Interviewer: One helix of the target exposes a phenylalanine that much of this interface gathers around. The target is the ribonuclease P protein component from a Bacillota bacterium, and the binder is a small designed protein of 90 residues.

Target sequence: MKGYETLKKNWEFKETFSKGRSFFNKYFVLYVRPLSTKKGQLKVAFCVGKKLGCAVRRNKIKRQMRHAFLSFENQVKREVAVIVIARGKVEEIDFSLICASLRDLCVKAKLINA

Starting binder sequence: QSIYERAARAILKDPDLFRVFERNADQYLSEENRRRIREALSSDDRVSALAGLFNEFDLSPDEDENLSGFLEALIPAVAFANGDFDIDFD

Structure prediction before any mutation:
């Protein structure tokens, strides 16, 4: 059971890209947009570009990103929509570093208190 | 046709993508590189000029700084608009 909703609607993606603020580190990019709809709402999507590999590899990377995010999602600020994008170098690191790197980026984006 | 030519073309045709492009340029690029972008947007072949700048940013000796971050924030938004990304649906 996860404590966030999946960002699904095409309009929501477009709003998050166009009106959100971006943050990045070596392995990930985040887009973050404030939500004003429901108290406690967190919407998240995980994106992996085709240049990172075949569908099987991309799905594995997305699964790792989801599991990493779940490990700290209760610390994540609510009333936001977040798009998490894997960068090319994510292929070079294991799950432990994926978790640490993604969490560090969430701290940089002020989604998690340091 | 390169990934950067496709990106430039999409950005120039879609106002929402142009906004993403402008916001990331303002946030991460130097005034010099922002000036070069304005020059590219004023050229006779805006697609080729802008794509050339994106390619140069990708090949820069300092590519793992704001230049690479700018591209990796921008290109996924363009790829989404073109249907090129797998989106996670839980």
């Amino acid at each position: 059971m996860k404590g966030y909703e999946t960002l699904k609607k095409n309009w929501e993606f477009k709003e998050t890209f166009s009106k959100g603020r971006s943050f990045f580190n070596k392995y990930f990019v985040l887009y973050v947009r404030p939500l004003s709809t429901k108290k406690g709402q967190l919407k998240v999507a995980f994106c992996v570009g085709k240049k990172l590999g075949c569908a099987v590899r991309r799905n594995k990377i997305k699964r790792q990103m989801r599991h990493a995010f779940l490990s700290f999602e209760n610390q994540v600020k609510r009333e936001v929509a977040v798009i998490v994008i894997a960068r090319g170098k994510v292929e070079e690191i294991d799950f432990s570093l994926i978790c640490a790197s993604l969490r560090d980026l969430c701290v940089k984006a002020k989604l998690i208190n340091a | 046709q390169s990934i950067y030519e496709r990106a430039a073309r999409a950005i120039l045709k879609d106002p929402d993508l142009f906004r993403v492009f402008e916001r990331n340029a303002d946030q991460y690029l130097s005034e010099e590189n922002r000036r070069r972008i304005r020059e590219a947007l004023s050229s006779d072949d805006r697609v080729s000029a802008l794509a050339g700048l994106f390619n140069e940013f990708d090949l820069s000796p300092d590519e793992d700084e704001n230049l690479s971050g700018f591209l990796e924030a921008l290109i996924p938004a363009v790829a989404f608009a073109n249907g090129d990304f797998d989106i996670d649906f839980d």

What does that phenylalanine meet at the outset?

Designer: It is the target's Phe17, and binder residues Val20, Ala77 and Phe80 rest against it. Val20 belongs to the binder's helix 2, which also hydrogen-bonds around the target's Ser18 and Ser22. Ala77 and Phe80 belong to helix 5, where Glu72 forms a salt bridge with the target's Arg87. After helix 5, a closing loop runs past the target's Cys47, Arg58 and Arg66. All of this is modelled: structures and binding effects alike are computed, not measured, so whether any of these designs binds is unknown.

Interviewer: The starting design is the reference, then. The first candidate combines A77D on helix 5 with D84E and D90V in the closing loop. How does it fare?

Designer: It is predicted to destabilize the complex by a large margin, so the reference stays. Ala77 lies against the target's Phe17, Asp84 makes only slight contact with Lys50, and Asp90 pairs with Arg66 while touching Lys2. The model finds no reliable pose for the candidate, so there are no new contacts to read. A plausible factor is charge: A77D sets an acid near an aromatic ring, while D90V removes one from a basic patch. The three effects can't be separated.

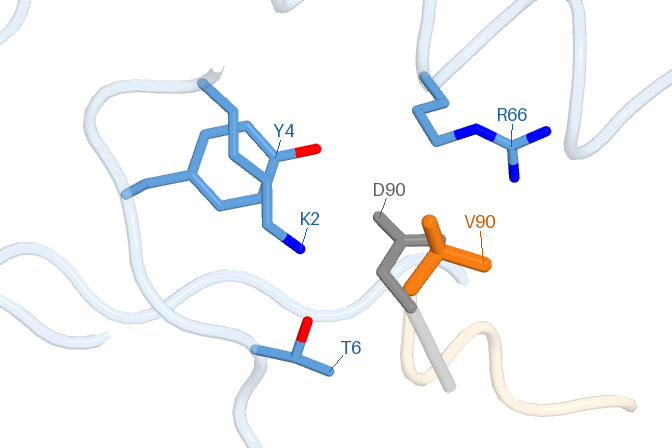
D90V in close-up, with the old side chain gray, the new one orange, and target residues Lys2, Tyr4, Thr6 and Arg66 blue. Dashes in these pictures mark polar contacts in a single prediction; the description keeps to bonds found in a majority of the models.

Interviewer: Next, P76L on helix 5 together with D86E in the loop. The second keeps the charge. Does the pair hold up?

Designer: No, predicted affinity falls sharply, and the reference is unchanged. Leu76 still rests against the target's Ile85, as Pro76 does. Asp86 has a salt bridge with the target's Arg58, whereas Glu86 has none and only grazes Lys50. Losing that charge pairing may contribute, since a longer acid need not reach the same partner, but P76L could matter as much.

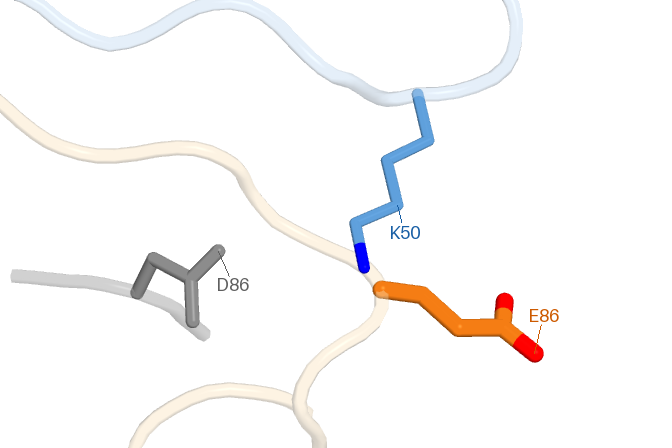
D86E in close-up near the target's Lys50, with the old binder laid onto the new pose.

Interviewer: The following candidate carries V20I on helix 2 and P76M on helix 5, both greasy replacements.

Designer: The calculation strongly disfavors it, and the reference remains. Ile20 keeps Val20's neighbors on the target, Phe17, Ser18 and Tyr31, and Met76 keeps Ile85. Elsewhere, the backbone of Gly83 gains a hydrogen bond to the target's Lys50, while Phe80 loses its contact with Asn10. These contacts don't account for so large a drop. Bulkier side chains may fit poorly here, but that is only a guess.

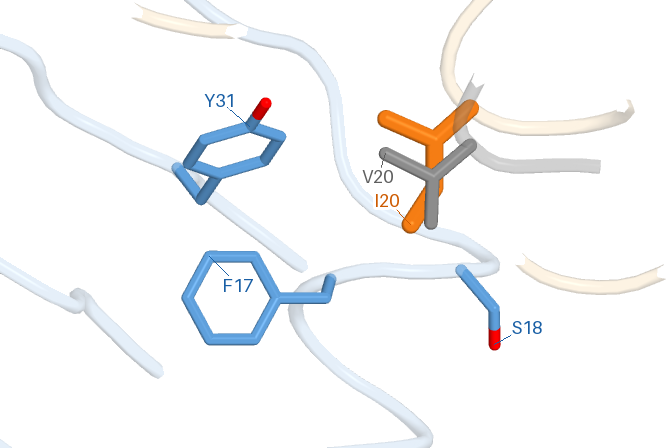
V20I in close-up, beside target residues Phe17, Ser18 and Tyr31.

Interviewer: What about tryptophan at two places, V20W on helix 2 and D86W in the loop?

Designer: Binding is predicted to be far weaker, so nothing is carried forward. In the reference, Val20 sits among Phe17, Ser18 and Tyr31 of the target, and Asp86 pairs with Arg58. With both tryptophans in place, the model can't settle on a binding pose. D86W certainly gives up a negative charge near a basic residue, and V20W adds much bulk. Either could be responsible.

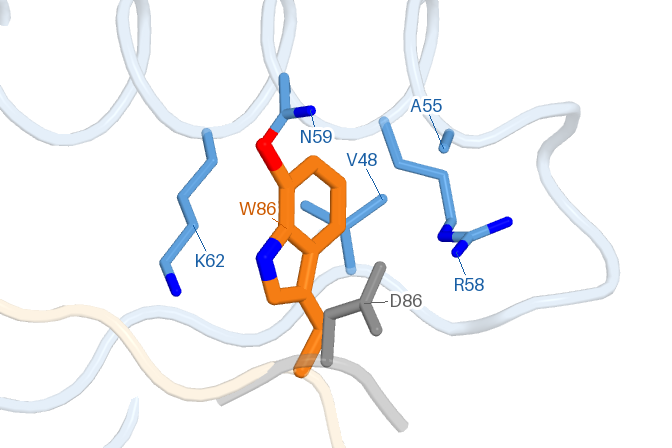
D86W in close-up, with target residues Val48, Ala55, Arg58, Asn59 and Lys62.

Interviewer: Then three substitutions at once: L74F and A77G on helix 5, and F89L in the loop.

Designer: Predicted binding is reduced, plainly though not drastically, and the reference holds. Phe74 makes only glancing contact with the target's Phe17 and Tyr31. Gly77 has little left to offer Phe17, as expected when a side chain is removed. Leu89 does gain Phe13 and Cys47, and the binder's Leu17 and Val78 now reach Phe17. Against that, Phe80 loses Phe17 and Asn24 loses its hydrogen bond to Tyr31. The losses seem to outweigh the gains, though no single substitution can be blamed.

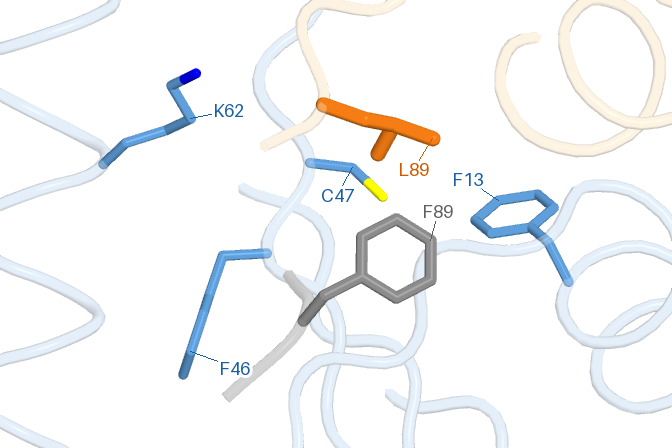
F89L in close-up, with target residues Phe13, Phe46, Cys47 and Lys62, and the old binder laid onto the new pose.

Interviewer: And E65V with N66H on helix 5, plus I87W in the loop?

Designer: This one is predicted to be neutral, and the reference stays in place. Glu65 and Asn66 both sit at the edge of the target's Phe24. Val65 picks up a hydrogen bond from its own backbone to Arg87, while His66 changes little. Ile87 lies against Phe13, and Trp87 lies against Cys47 instead. One greasy contact seems to replace another, which would fit an unchanged result.

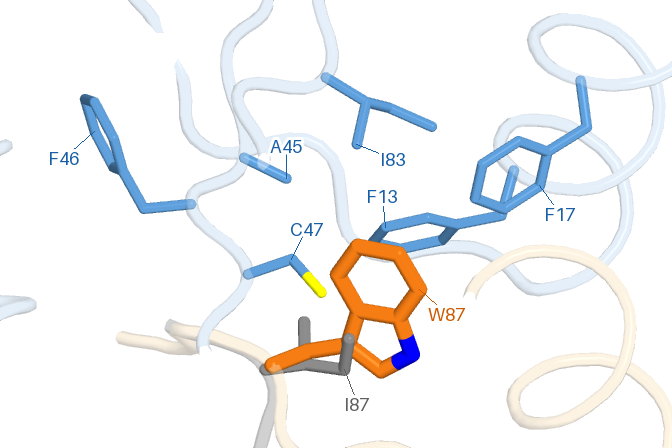
I87W in close-up, with target residues Phe13, Phe17, Ala45, Phe46, Cys47 and Ile83.

Interviewer: E72K reverses a charge on helix 5, and L74V comes with it. What does the calculation say?

Designer: Predicted binding is essentially unchanged, so the reference is kept. That is notable, because Glu72 has a salt bridge with the target's Arg87 and Lys72 puts like charge beside it. Lys72 still lies along Arg87 and also touches Phe24, while Val74, like Leu74, only brushes Tyr31. Ser68 loses its hydrogen bond to Arg87, yet the loop gains backbone hydrogen bonds to Lys50 through Gly83 and Asp84. Those gains may offset the charge clash.

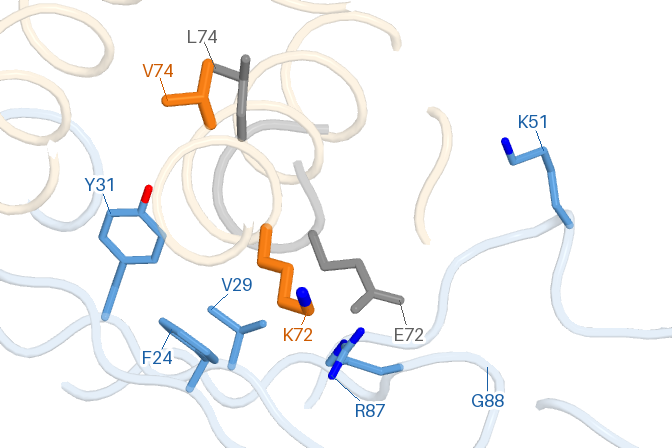
E72K and L74V in close-up, with target residues Phe24, Val29, Tyr31, Lys51, Arg87 and Gly88.

Interviewer: The next candidate has A73F and F80T, so one aromatic arrives on helix 5 and another leaves.

Designer: It is predicted to be strongly deleterious, and the reference stands. Ala73 nestles against the target's Tyr31 and hydrogen-bonds to it through its backbone. Phe80 covers Asn10, Phe13 and Phe17. The model gives no dependable pose for the candidate. Threonine is smaller and more polar than phenylalanine, so F80T probably costs greasy contact, but A73F may be just as harmful.

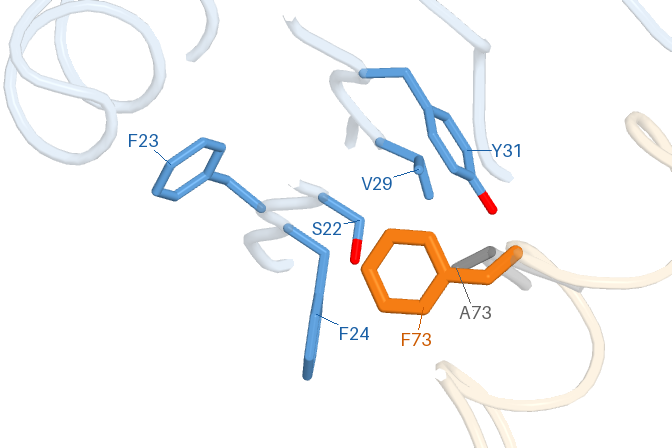
A73F in close-up, with target residues Ser22, Phe23, Phe24, Val29 and Tyr31.

Interviewer: Now S68E, which adds an acid to helix 5, and P76N, one polar residue further along.

Designer: Predicted affinity falls a long way, and the reference doesn't move. Glu68 itself looks well placed, with a salt bridge to the target's Arg87 and contact with Phe24. Asn76 still touches Ile85, though a polar side chain is a weaker match for that greasy surface. On helix 2, Arg23 loses its hydrogen bond to Gly20, and Asn24 loses those to Ser22 and Tyr31. The pair doesn't show which substitution causes this.

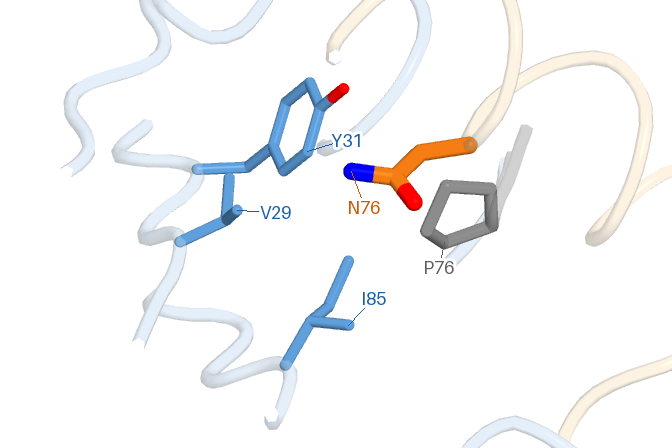
P76N in close-up, with target residues Val29, Tyr31 and Ile85.

Interviewer: G69Y, E72L and A77Q all fall on helix 5. Does the helix tolerate them?

Designer: Not by this prediction, which puts the candidate far below the reference. Gly69 skirts the target's Phe24 and Arg87, Glu72 pairs with Arg87, and Ala77 rests on Phe17. No trustworthy pose emerges with the three replacements, so their contacts can't be compared. Two of them add bulk and E72L deletes a charge, any of which might hurt.

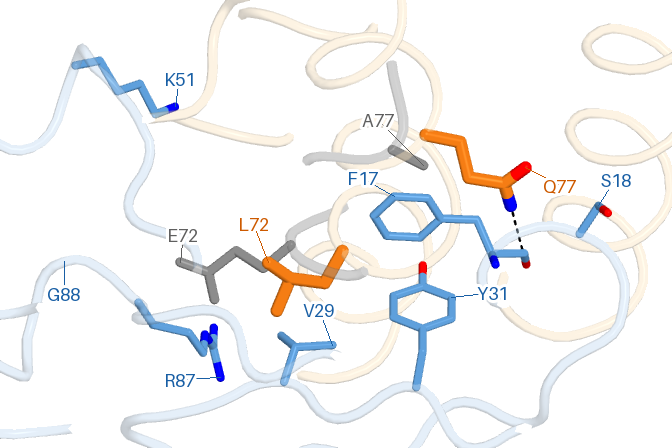
E72L and A77Q in close-up, with target residues Phe17, Ser18, Val29, Tyr31, Lys51, Arg87 and Gly88.

Interviewer: How about E72M with F80L, two greasy side chains on the same helix?

Designer: The calculation disfavors it, by a plain rather than a large margin, and the reference persists. Met72 still touches the target's Arg87 but can't form a salt bridge. Leu80 keeps Phe13 and Phe17 and lets go of Asn10. Asp90 also loses its salt bridge with Arg66, while the loop gains backbone hydrogen bonds to Lys50. Less charge pairing is a likely part of the cost, with the share of each substitution unknown.

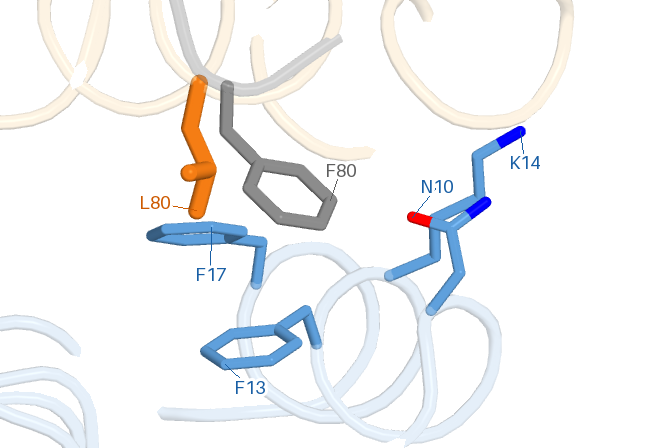
F80L in close-up, with target residues Asn10, Phe13, Lys14 and Phe17.

Interviewer: Moving to helix 2, the candidate combines D16E, R23N and Y28S.

Designer: It is predicted to stabilize the complex, a plain gain, and it becomes the new reference. The contacts don't explain why. Glu16 only skims the target's Ser18. Arg23 hydrogen-bonds to the backbone of Ser18 and Gly20, yet Asn23 merely brushes Ser18. Ser28 retains contact with Phe24 but loses Tyr28's hydrogen bond to the backbone of Ser22. The three substitutions are carried forward together, with no way to divide the credit.

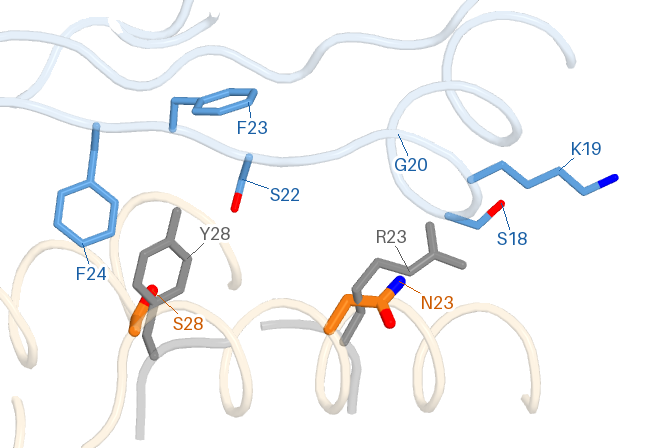
R23N and Y28S in close-up, with target residues Ser18, Lys19, Gly20, Ser22, Phe23 and Phe24.

Interviewer: On that new reference, Q27M changes helix 2 and E65Y changes helix 5.

Designer: Predicted binding is greatly reduced, so the reference keeps its place. Gln27 hydrogen-bonds to the target's Ser22, both backbone and side chain, and methionine can only touch Ser22 and Arg21. Tyr65 does settle against Phe24. Meanwhile, the loop residues Phe85, Asp86 and Asp88 lose backbone hydrogen bonds to the target. Swapping a polar side chain for a greasy one at Ser22 may be part of the problem, but E65Y is not cleared.

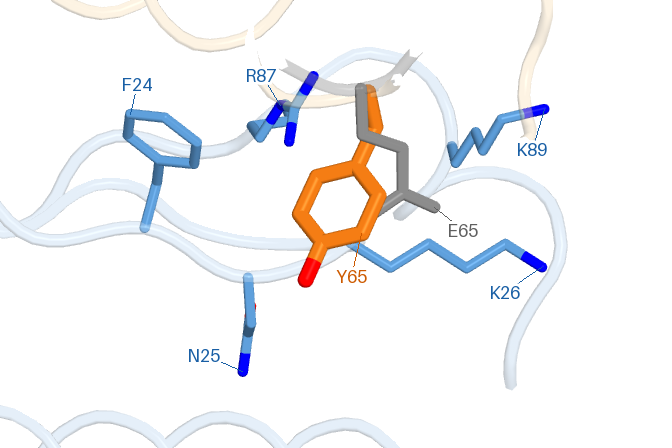
E65Y in close-up, with target residues Phe24, Asn25, Lys26, Arg87 and Lys89.

Interviewer: Then E16W on helix 2, alongside S68E on helix 5, a substitution seen earlier with a different partner.

Designer: Predicted affinity rises, clearly, and this candidate is the new reference. Glu16 makes only marginal contact, whereas Trp16 lies against the target's Lys14, Phe17 and Ser18 and hydrogen-bonds to the backbone of Lys14. Glu68 forms a salt bridge with Arg87 and touches Phe24. The binder also shifts on the target, and Phe80 loses Asn10. An aromatic near Phe17 and an acid near Arg87 both make chemical sense, but the gain belongs to the pair.

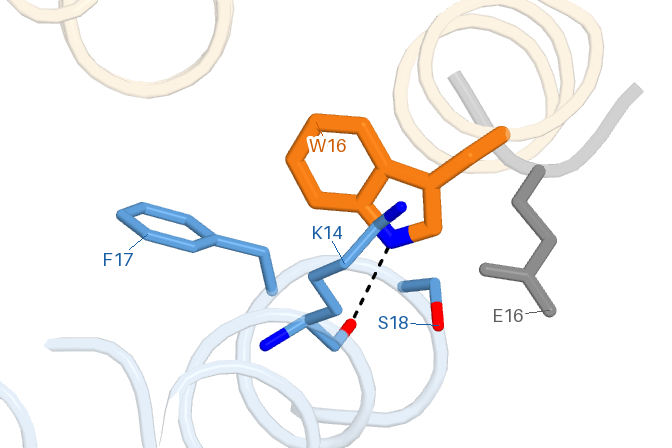
E16W in close-up, with target residues Lys14, Phe17 and Ser18.

Interviewer: Does helix 5 accept more bulk in this setting, with E65W, G69Y and P76V?

Designer: It is predicted to be highly deleterious, and the reference is retained. Trp65 finds no lasting contact with the target. Tyr69 reaches Phe24, but Val76 only grazes Ile85, where Pro76 sits firmly. Ala73 loses Tyr31 and Ala77 loses Phe17. The added bulk may push the helix away from its partners, though which substitution does so is unclear.

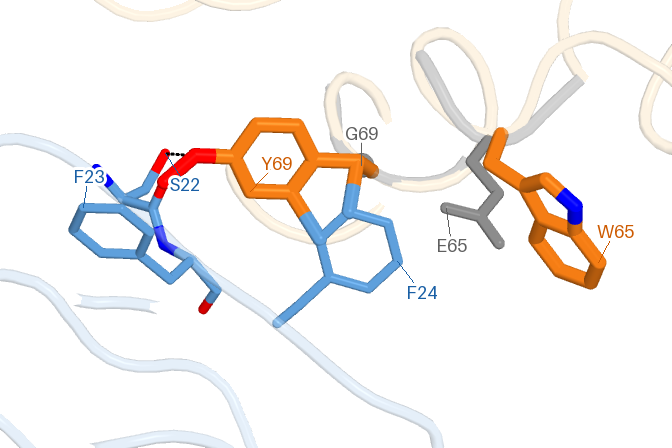
G69Y and E65W in close-up, with target residues Ser22, Phe23 and Phe24.

Interviewer: The next candidate brings F80H on helix 5, with D84N and F89D in the loop.

Designer: The complex is predicted to be much less stable, so the reference is untouched. His80 gains a hydrogen bond to the target's Asn10 and still touches Phe13 and Phe17. The loop does worse: Asn84 loses the backbone pairing with Lys50, and Asp89 gives up most of Phe89's contact with Lys8. Phe85 and Asp86 lose contacts too. Weaker anchoring of the loop may explain the drop, but F80H can't be ruled out.

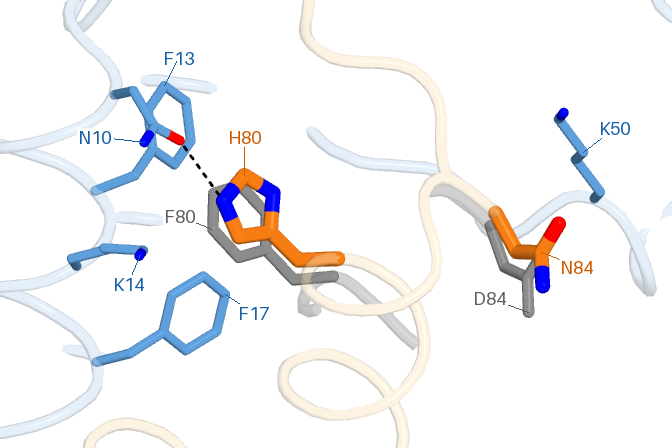
F80H and D84N in close-up, with target residues Asn10, Phe13, Lys14, Phe17 and Lys50.

Interviewer: Back on helix 2, what do R19E and S28K do?

Designer: The candidate is favored by the calculation, with a plain improvement, and becomes the reference. Glu19 stays against the target's Ser18, as Arg19 does. Ser28 has no stable contact in the previous reference, while Lys28 hydrogen-bonds to Ser22 through both its backbone and its side chain. Glu65 also gains Phe24. A long polar side chain suits Ser22, so the new hydrogen bonds may help, but R19E arrives at the same time.

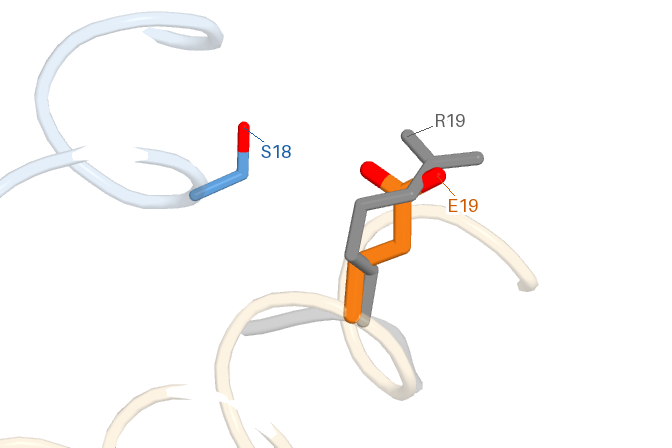
R19E in close-up, beside the target's Ser18.

Interviewer: Where does that leave the design overall?

Designer: This last reference is the overall best, and it is predicted to bind far better than the starting design. It carries E16W, R19E, R23N, S28K and S68E on top of the original framework, counting position 28 from its interim serine.

Final binder sequence: QSIYERAARAILKDPWLFEVFENNADQKLSEENRRRIREALSSDDRVSALAGLFNEFDLSPDEDENLEGFLEALIPAVAFANGDFDIDFD

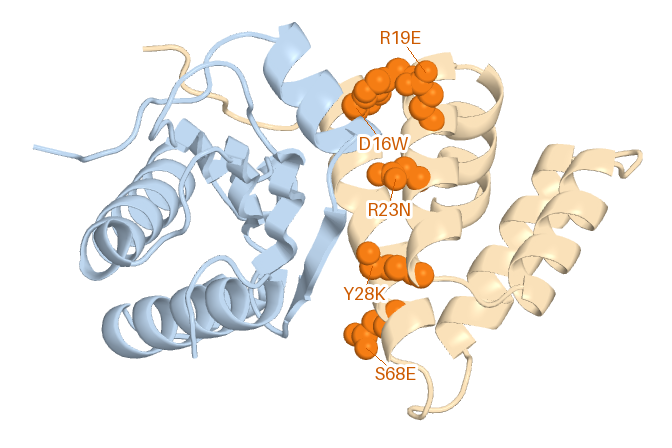
The whole final complex, with the target pale blue, the binder pale orange, and side chains that differ from the start shown as orange spheres.

Interviewer: So what does this target want from a binder?

Designer: The predictions favor a greasy center around the target's Phe13 and Phe17. Phe80 serves it best among the residues tried, since leucine, threonine and histidine all appear in losing candidates. Ala77 and Val20 favor staying small, and Pro76 favors staying put against Ile85. Trp16 adds an aromatic at the edge. Because these substitutions came in groups, each lesson is a tendency, not proof.

Around that center, polar side chains suit Ser18 and Ser22: Asn23, Asn24 and Lys28 hydrogen-bond there in the final model. Near Arg87, acids such as Glu68 and Glu72 fit, though E72K proves neutral in its pair, so charge at position 72 is not decisive. In the loop, the predictions favor keeping Asp84, Asp86 and Phe89, whose replacements all sit in losing candidates.

What to avoid, on this evidence, is bulk at Gly69 or Ala73, an aromatic at position 65, and a polar or charged side chain at position 77.